The target was a hemerythrin-like metal-binding protein from Gammaproteobacteria.

Target sequence: MPTPQEMLERFQDSYALGDETIDHTHREFLELCLAAANAGGPEFAGAFKALFEHTSRHFADEEAKMQASGYPAFGEHRANHQRILGDMDRFCQRAVAGRAQMARAWLNDSLPAWFDLHAKTMDSALVVYLRQQA

Starting nanobody, numbered sequentially along the chain: QVQLQESGGGLVQPGGSLRLSCAASGFTLSNYFTYWVRQAPGEGREWVSWIDEGGDFIYYADSVKGRFTIARDNVKNTLYLLMDSLKSDDTAVYYCAAFKVRIRQGSVIDHWGQGTQVTVSS

Here is the predicted structure of the unmutated complex.
């Protein structure tokens, strides 16, 4: 599984979906993952919290686009968002309380794997749908 | 100009108390994750305590729990560390720091003070 740094290095070729707003937000997501991965102690807690807050806003904006366009797979897409946000919320609470070990493992192993699949499948399908609506 | 300036260190007997202050200028401290770090001569850094932006989450290292209190005064834009029941092991330079991720630029902001010496001498 590529690291967030490797994903950023290959972003244009491997992760760019052709939607300016989504691609920009996905780069920001990976930058935050990298900042958290390189940080320890309070800086890890702060970076993880920033990642959680950014991800929450990104999902809300994306879901608004899905609702506005009548996207048929909105329910499934939103459910995937809610599962990862639930995980982030739990790990964020642990990290800010100084219990970062599991949060760090999840950030390094599970979150990049989720992003790779989610971006390439669910977000890709959404961008194709939105382009057809224009 | 962005600056963090610690004060309130000094020489104190075991069992004594000190209050460290960290005054921020050029930025709003409550928009940052803020913390105290200490370093004894010849040793690595130890995270002492931190407080999140909203003041909802506070951490203390096991070595200081129950003796130290972190607090932030948003009106004075100042972070504090109240240190009670001081021990010789608490002798160190104490630094305050502020951390924030700049989401739009994909970068981090990390401000550090110059440090204030705390010496606990029997």

All structures and binding effects here were computed from models of the complex, not measured.

The first variant carried Asp110→Arg in the binder's CDR3, and the predicted effect was strongly positive. The aspartate had held a negative charge close to the target's Glu43, which is also negative. Arginine lay against that glutamate and formed a salt bridge with it, so the gain probably came from turning a repulsion into an attraction. This variant became the baseline, the design on which further mutations were made and against which they were compared.

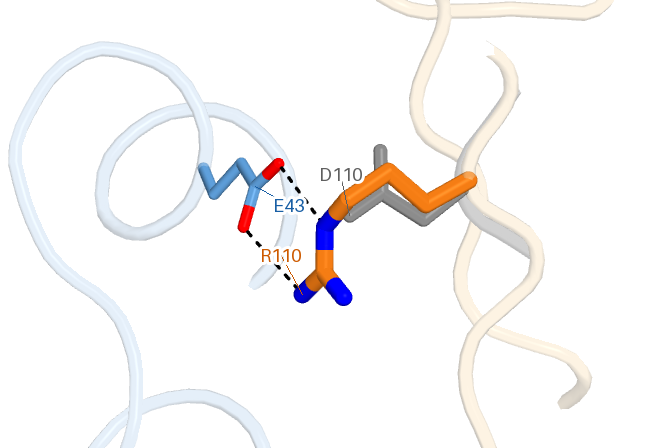
Asp110→Arg, with the binder's old side chain in gray, its new one in orange and the target's Glu43 in blue. Throughout, dashed lines are the polar contacts of just the one model drawn; the text goes by what most predictions agree on, which may be fewer bonds.

Phe99→Tyr, also in CDR3, had a negative predicted effect and was not kept. Phenylalanine had rested on target residues Glu43, Gly46 and Ala47. Tyrosine traded Ala47 for Pro42 and hydrogen-bonded to the backbone of Pro42 and Gly46. Elsewhere, the binder's Trp50 and Gly106 gained hydrogen bonds to the target backbone, but its Phe33 lost target Pro42 and Ala45, and Trp50 lost target Gly41. Making room for the hydroxyl may have cost more in nonpolar packing than the new bonds returned.

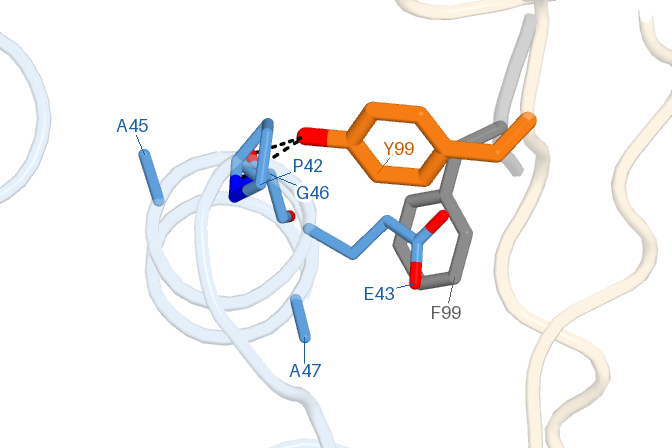
Phe99→Tyr with target residues Pro42, Glu43, Ala45, Gly46 and Ala47.

For Tyr35→Phe in CDR1, the predicted effect was neutral, and the baseline retained tyrosine. The ring still sat against the target's Pro42 and Glu43, while the hydrogen bond to Glu43 disappeared with the hydroxyl. This suggested that the ring supplied most of what the position contributed.

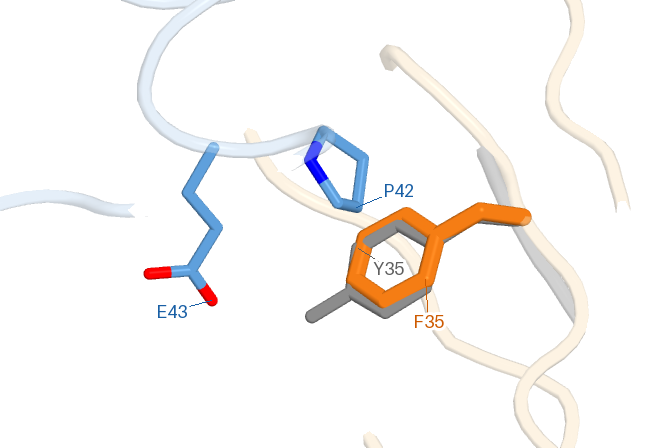
Tyr35→Phe beside the target's Pro42 and Glu43.

The CDR2 mutation Asp52→Tyr was predicted to have a strongly negative effect and was discarded. It replaced a salt bridge to the target's Lys49 with contacts to target Ala45 and Val96. The binder's Tyr59 also reached Val96, but its Phe33 and Trp50 both came off Ala45, and Trp50 lost target Gly41 too. Beyond removing a charge pair, the bulky ring appeared to take up space that neighbouring aromatic residues had been using.

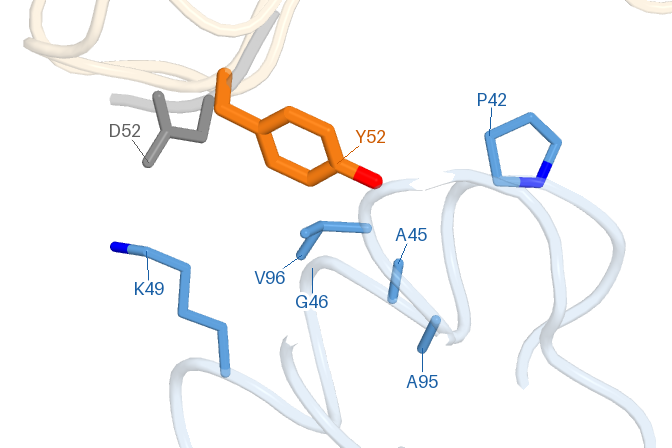
Asp52→Tyr among target residues including Ala45, Lys49 and Val96.

Arg110→Tyr gave a large negative predicted effect, so arginine stayed. Tyrosine still touched the target's Glu43 but could not form a salt bridge with it. Contact alone therefore seemed insufficient here, and arginine's advantage probably depended on its positive charge as well as on the removal of the original aspartate.

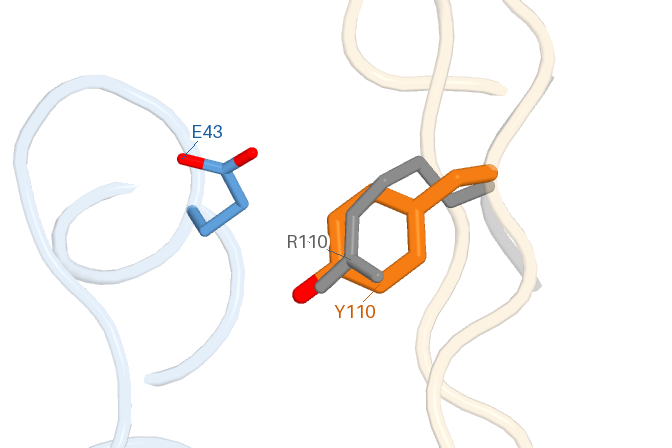
Arg110→Tyr next to the target's Glu43.

With Phe99→Val, the predicted effect was negative and the baseline stood. The short, branched side chain reached only Glu43 on the target, giving up Gly46 and Ala47. The binder's Tyr35 also stopped packing against Glu43, and its Val101 lost target Leu32. A glycine in a helix leaves a shallow patch that a flat ring can cover, and valine was probably too small to do so at Gly46.

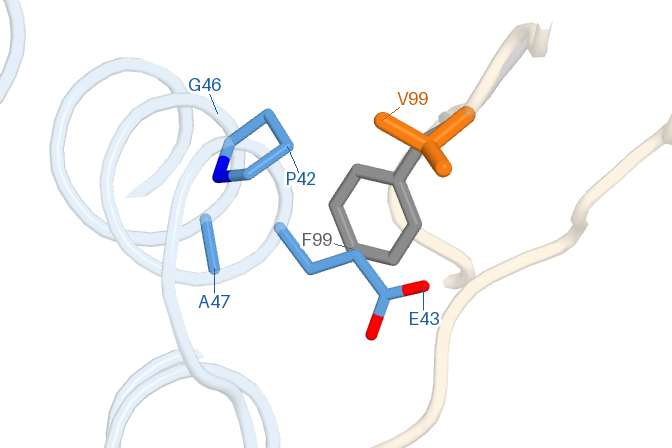
Phe99→Val with the target's Pro42, Glu43, Gly46 and Ala47.

In CDR1, Phe33→Leu had a negative predicted effect and was dropped. Phenylalanine had spanned the target's Pro42, Ala45, Gly46 and Val96, whereas leucine met only Pro42. The binder's Trp50 also lost its contact with Ala45. Leucine is hydrophobic too, so the loss pointed to a need for the reach and breadth of a ring.

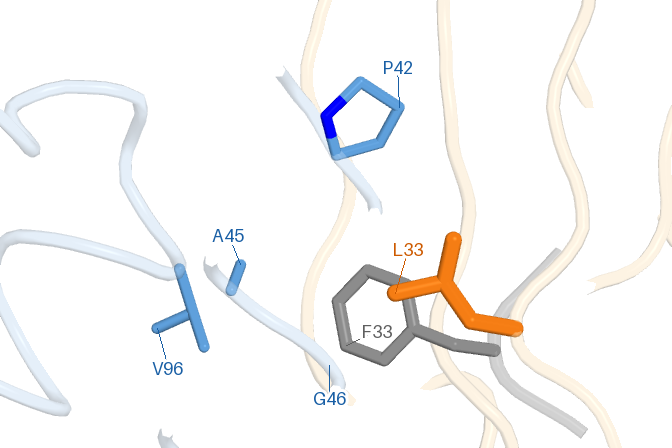
Phe33→Leu with target residues Pro42, Ala45, Gly46 and Val96.

The predicted effect of Phe57→Glu in CDR2 was negative, and phenylalanine was retained. Its ring had leaned on the target's Lys49 and Val96. Glutamate kept only the Val96 contact and made no salt bridge with the lysine, despite their opposite charges, while the binder's Trp50 lost target Gly41. A ring may suit this spot because it can cover both the valine and the hydrocarbon stem of the lysine.

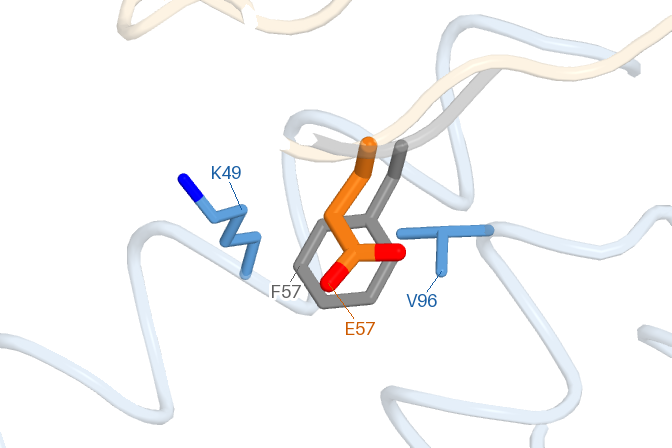
Phe57→Glu beside the target's Lys49 and Val96.

Ile58→Thr, at the adjacent CDR2 position, left predicted binding essentially unchanged and was not carried forward. Isoleucine had made no consistent contact with the target, and threonine only grazed the target's Val96. The side chain seemed too peripheral for this change in size and polarity to matter.

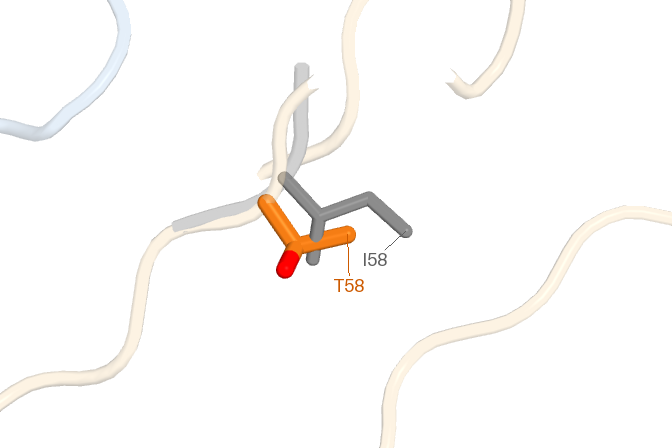
Ile58→Thr, with no target residue near enough to be drawn.

A negative effect was predicted for Phe33→Tyr, which was set aside. Tyrosine preserved the contacts with target Pro42, Ala45 and Gly46, but lost Val96 and gained no hydrogen bond to the target. Its hydroxyl may have been poorly suited to this largely nonpolar patch, although so small a change in contacts explained the result only in part.

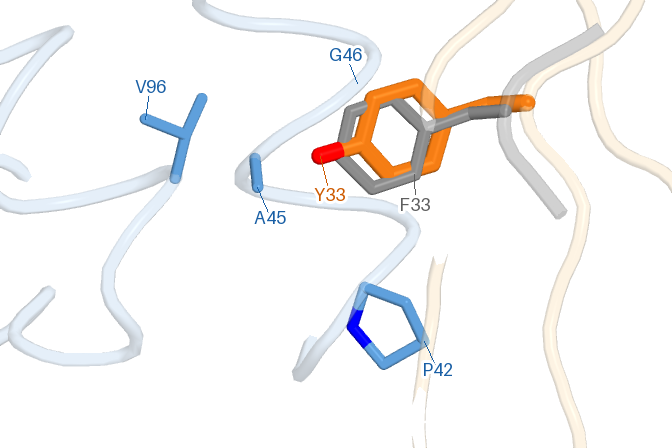
Phe33→Tyr with the target's Pro42, Ala45, Gly46 and Val96.

Asp52→Ser was neutral in its predicted effect, and aspartate remained in the baseline. Serine gave up the salt bridge to the target's Lys49 and made no lasting contact in its place. That bridge thus appeared dispensable, perhaps because the binder's Glu53 also paired with Lys49. By comparison, the penalty for tyrosine at position 52 looked more like a matter of bulk than of lost charge.

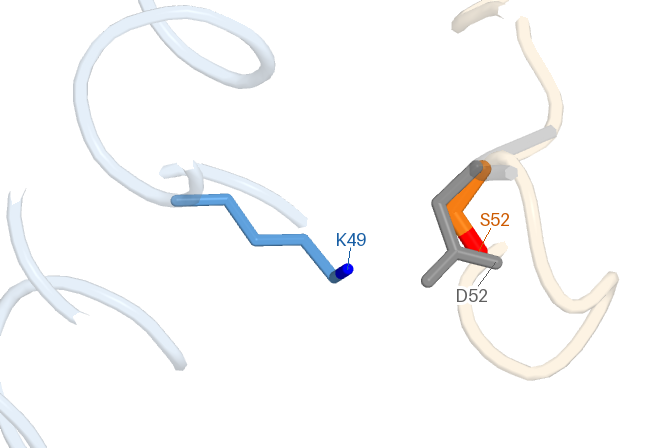
Asp52→Ser shown with the target's Lys49.

Phe57→Tyr made no appreciable difference to predicted binding and was not adopted. Tyrosine lay against the target's Lys49 and Val96 just as phenylalanine had. Taken with the glutamate variant, this suggested that position 57 benefited from an aromatic ring and, unlike position 33, could accommodate a hydroxyl.

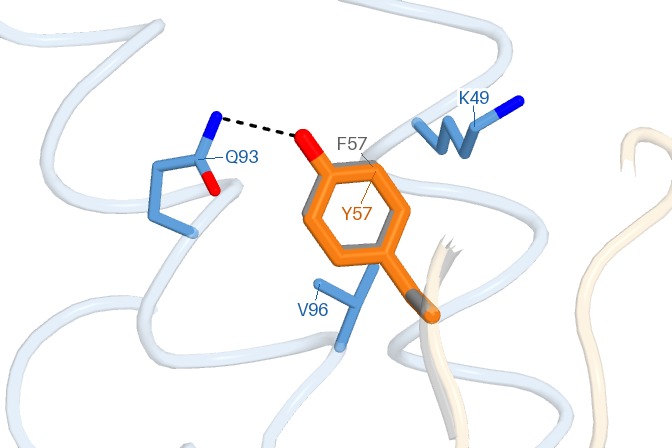
Phe57→Tyr with target residues Lys49, Gln93 and Val96.

For Tyr35→Arg, the predicted effect was strongly negative, and the mutation was rejected. Tyrosine had packed against the target's Pro42 and Glu43 and hydrogen-bonded to the latter. With arginine, the binder could not be placed reliably on the target, so there were no trustworthy new contacts to explain the result. A long, charged side chain may have fitted poorly where a ring had been, even with a glutamate nearby.

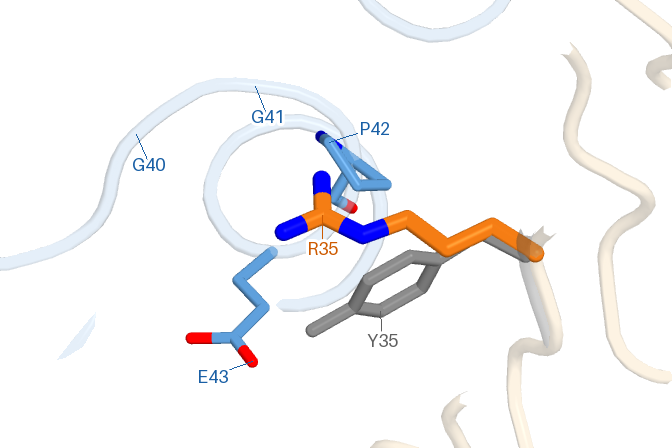
Tyr35→Arg, with the variant superimposed on the baseline's pose, beside target residues Gly40, Gly41, Pro42 and Glu43.

Phe33→Trp had a positive predicted effect, and this variant, which also carried Arg110, became the new baseline. Tryptophan kept the target's Ala45 and Gly46, left Pro42 and Val96, and extended to Lys49. Nearby, the binder's Phe99 exchanged target Ala47 for Pro42, while its Tyr35 and Trp50 lost packing against target Glu43 and Ala45, respectively. The broader indole may have covered this face of the helix more closely, though the mixed gains and losses did not settle the cause.

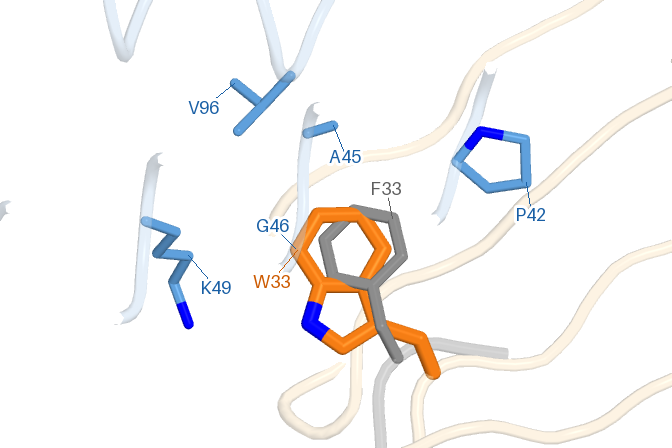
Phe33→Trp with the target's Pro42, Ala45, Gly46, Lys49 and Val96.

Trp33→Ala produced a large negative predicted effect, so tryptophan was kept. Alanine lost the target's Ala45, Gly46 and Lys49 and held no stable contact of its own. The binder's Trp50 gained packing against target Val96, but lost its hydrogen bond to that residue's backbone along with its contacts to target Gly41 and Gly98. Renewed packing of binder Tyr35 against target Glu43 did not compensate. A large ring at position 33 probably both covered the helix and helped to position Trp50.

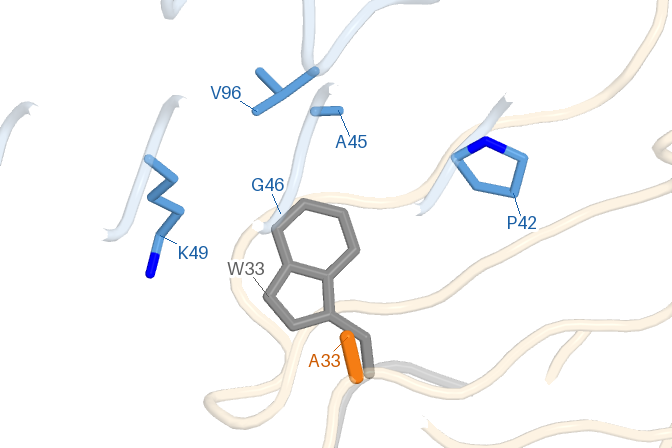
Trp33→Ala with target residues Pro42, Ala45, Gly46, Lys49 and Val96.

The predicted effect of Asp52→Gln was negative, leaving the baseline as it was. Glutamine touched the target's Lys49 without a salt bridge, and the binder's Phe57 lost contact with that lysine. Farther away, binder Ile103 shifted from target Glu28 and Leu32 to His54. Since serine had been tolerated, extra length was a likelier cause than missing charge, although serine had been tested before Trp33 was present.

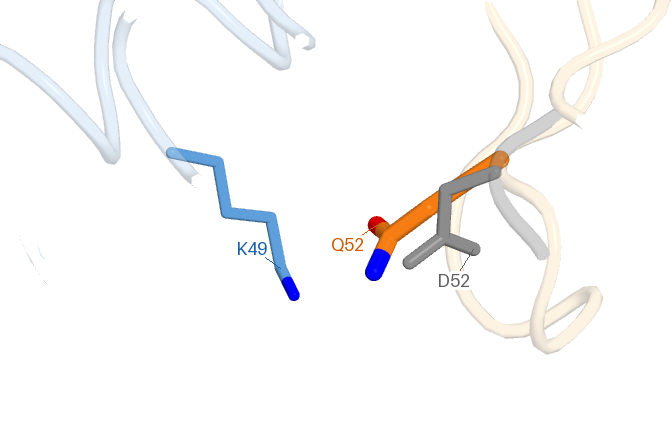
Asp52→Gln next to the target's Lys49.

Gln105→Lys in CDR3 had a neutral predicted effect and was not retained. Both side chains only brushed the target's Glu31, and lysine formed no salt bridge with it. An opposite charge seemed to offer little at such a loose contact.

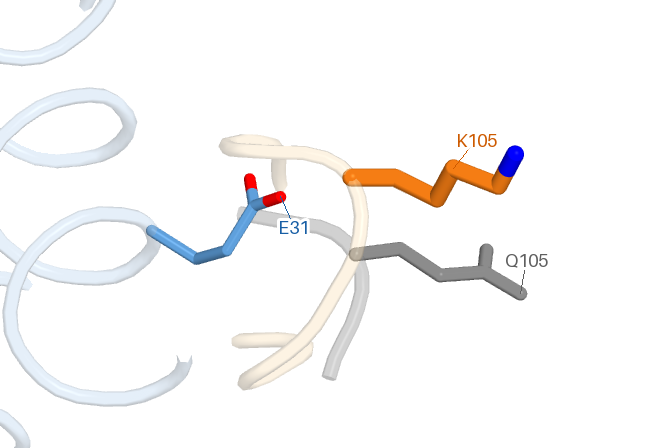
Gln105→Lys shown with the target's Glu31.

In CDR2, Trp50→Val was strongly negative in its predicted effect and was discarded. Tryptophan had lain across the target's Gly41, Pro42 and Gly98 and hydrogen-bonded to the backbone of Val96, whereas valine reached only Pro42. The binder's Trp47 also lost target Gly41, its Phe99 lost Pro42, and its Glu53 lost the salt bridge to target Lys49, although binder Tyr35 regained packing against target Glu43. The indole appeared to link separate stretches of the target in a way that a small aliphatic side chain could not.

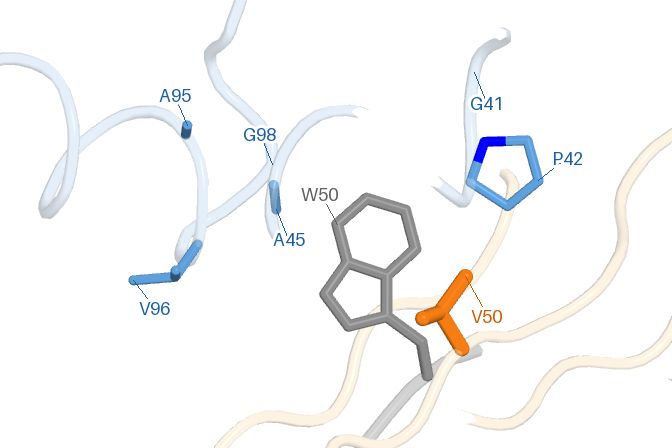
Trp50→Val among target residues including Gly41, Pro42, Val96 and Gly98.

The best design overall combined Asp110→Arg with Phe33→Trp. Relative to the starting nanobody, the predicted effect was strongly positive, and the interface was modelled with confidence.

Final sequence: QVQLQESGGGLVQPGGSLRLSCAASGFTLSNYWTYWVRQAPGEGREWVSWIDEGGDFIYYADSVKGRFTIARDNVKNTLYLLMDSLKSDDTAVYYCAAFKVRIRQGSVIRHWGQGTQVTVSS

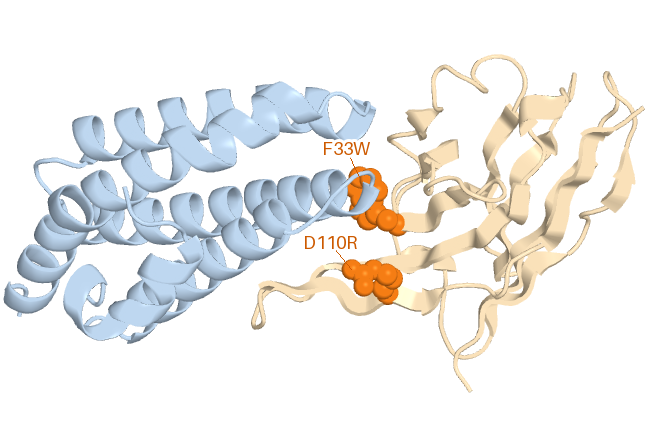
The whole final complex, with the target in pale blue, the binder in pale orange and the mutated side chains, Trp33 and Arg110, as orange spheres.

Taken together, the predictions favored a binder that laid aromatic rings over the target's small residues Gly41, Pro42, Ala45 and Gly46 and the nearby stretch from Val96 to Gly98. Among the side chains tried in the binder, tryptophan did best at positions 33 and 50 and phenylalanine at 99, while either phenylalanine or tyrosine served at 35 and 57. The clearest charge preference was for arginine at 110, opposite the target's Glu43. Binder position 52 favored a short side chain, with or without a salt bridge. The binder's Trp47, Glu53, Tyr59, Val101 and Ile103 also contacted the target, but their preferences were not tested.

The predictions disfavored shrinking the binder's rings at 33, 50 or 99, adding a hydroxyl to those at 33 or 99, enlarging residue 52, and placing aspartate or tyrosine at 110. They also disfavored trading the ring at 35 or 57 for a charged side chain, even where the target offered an opposite charge close by.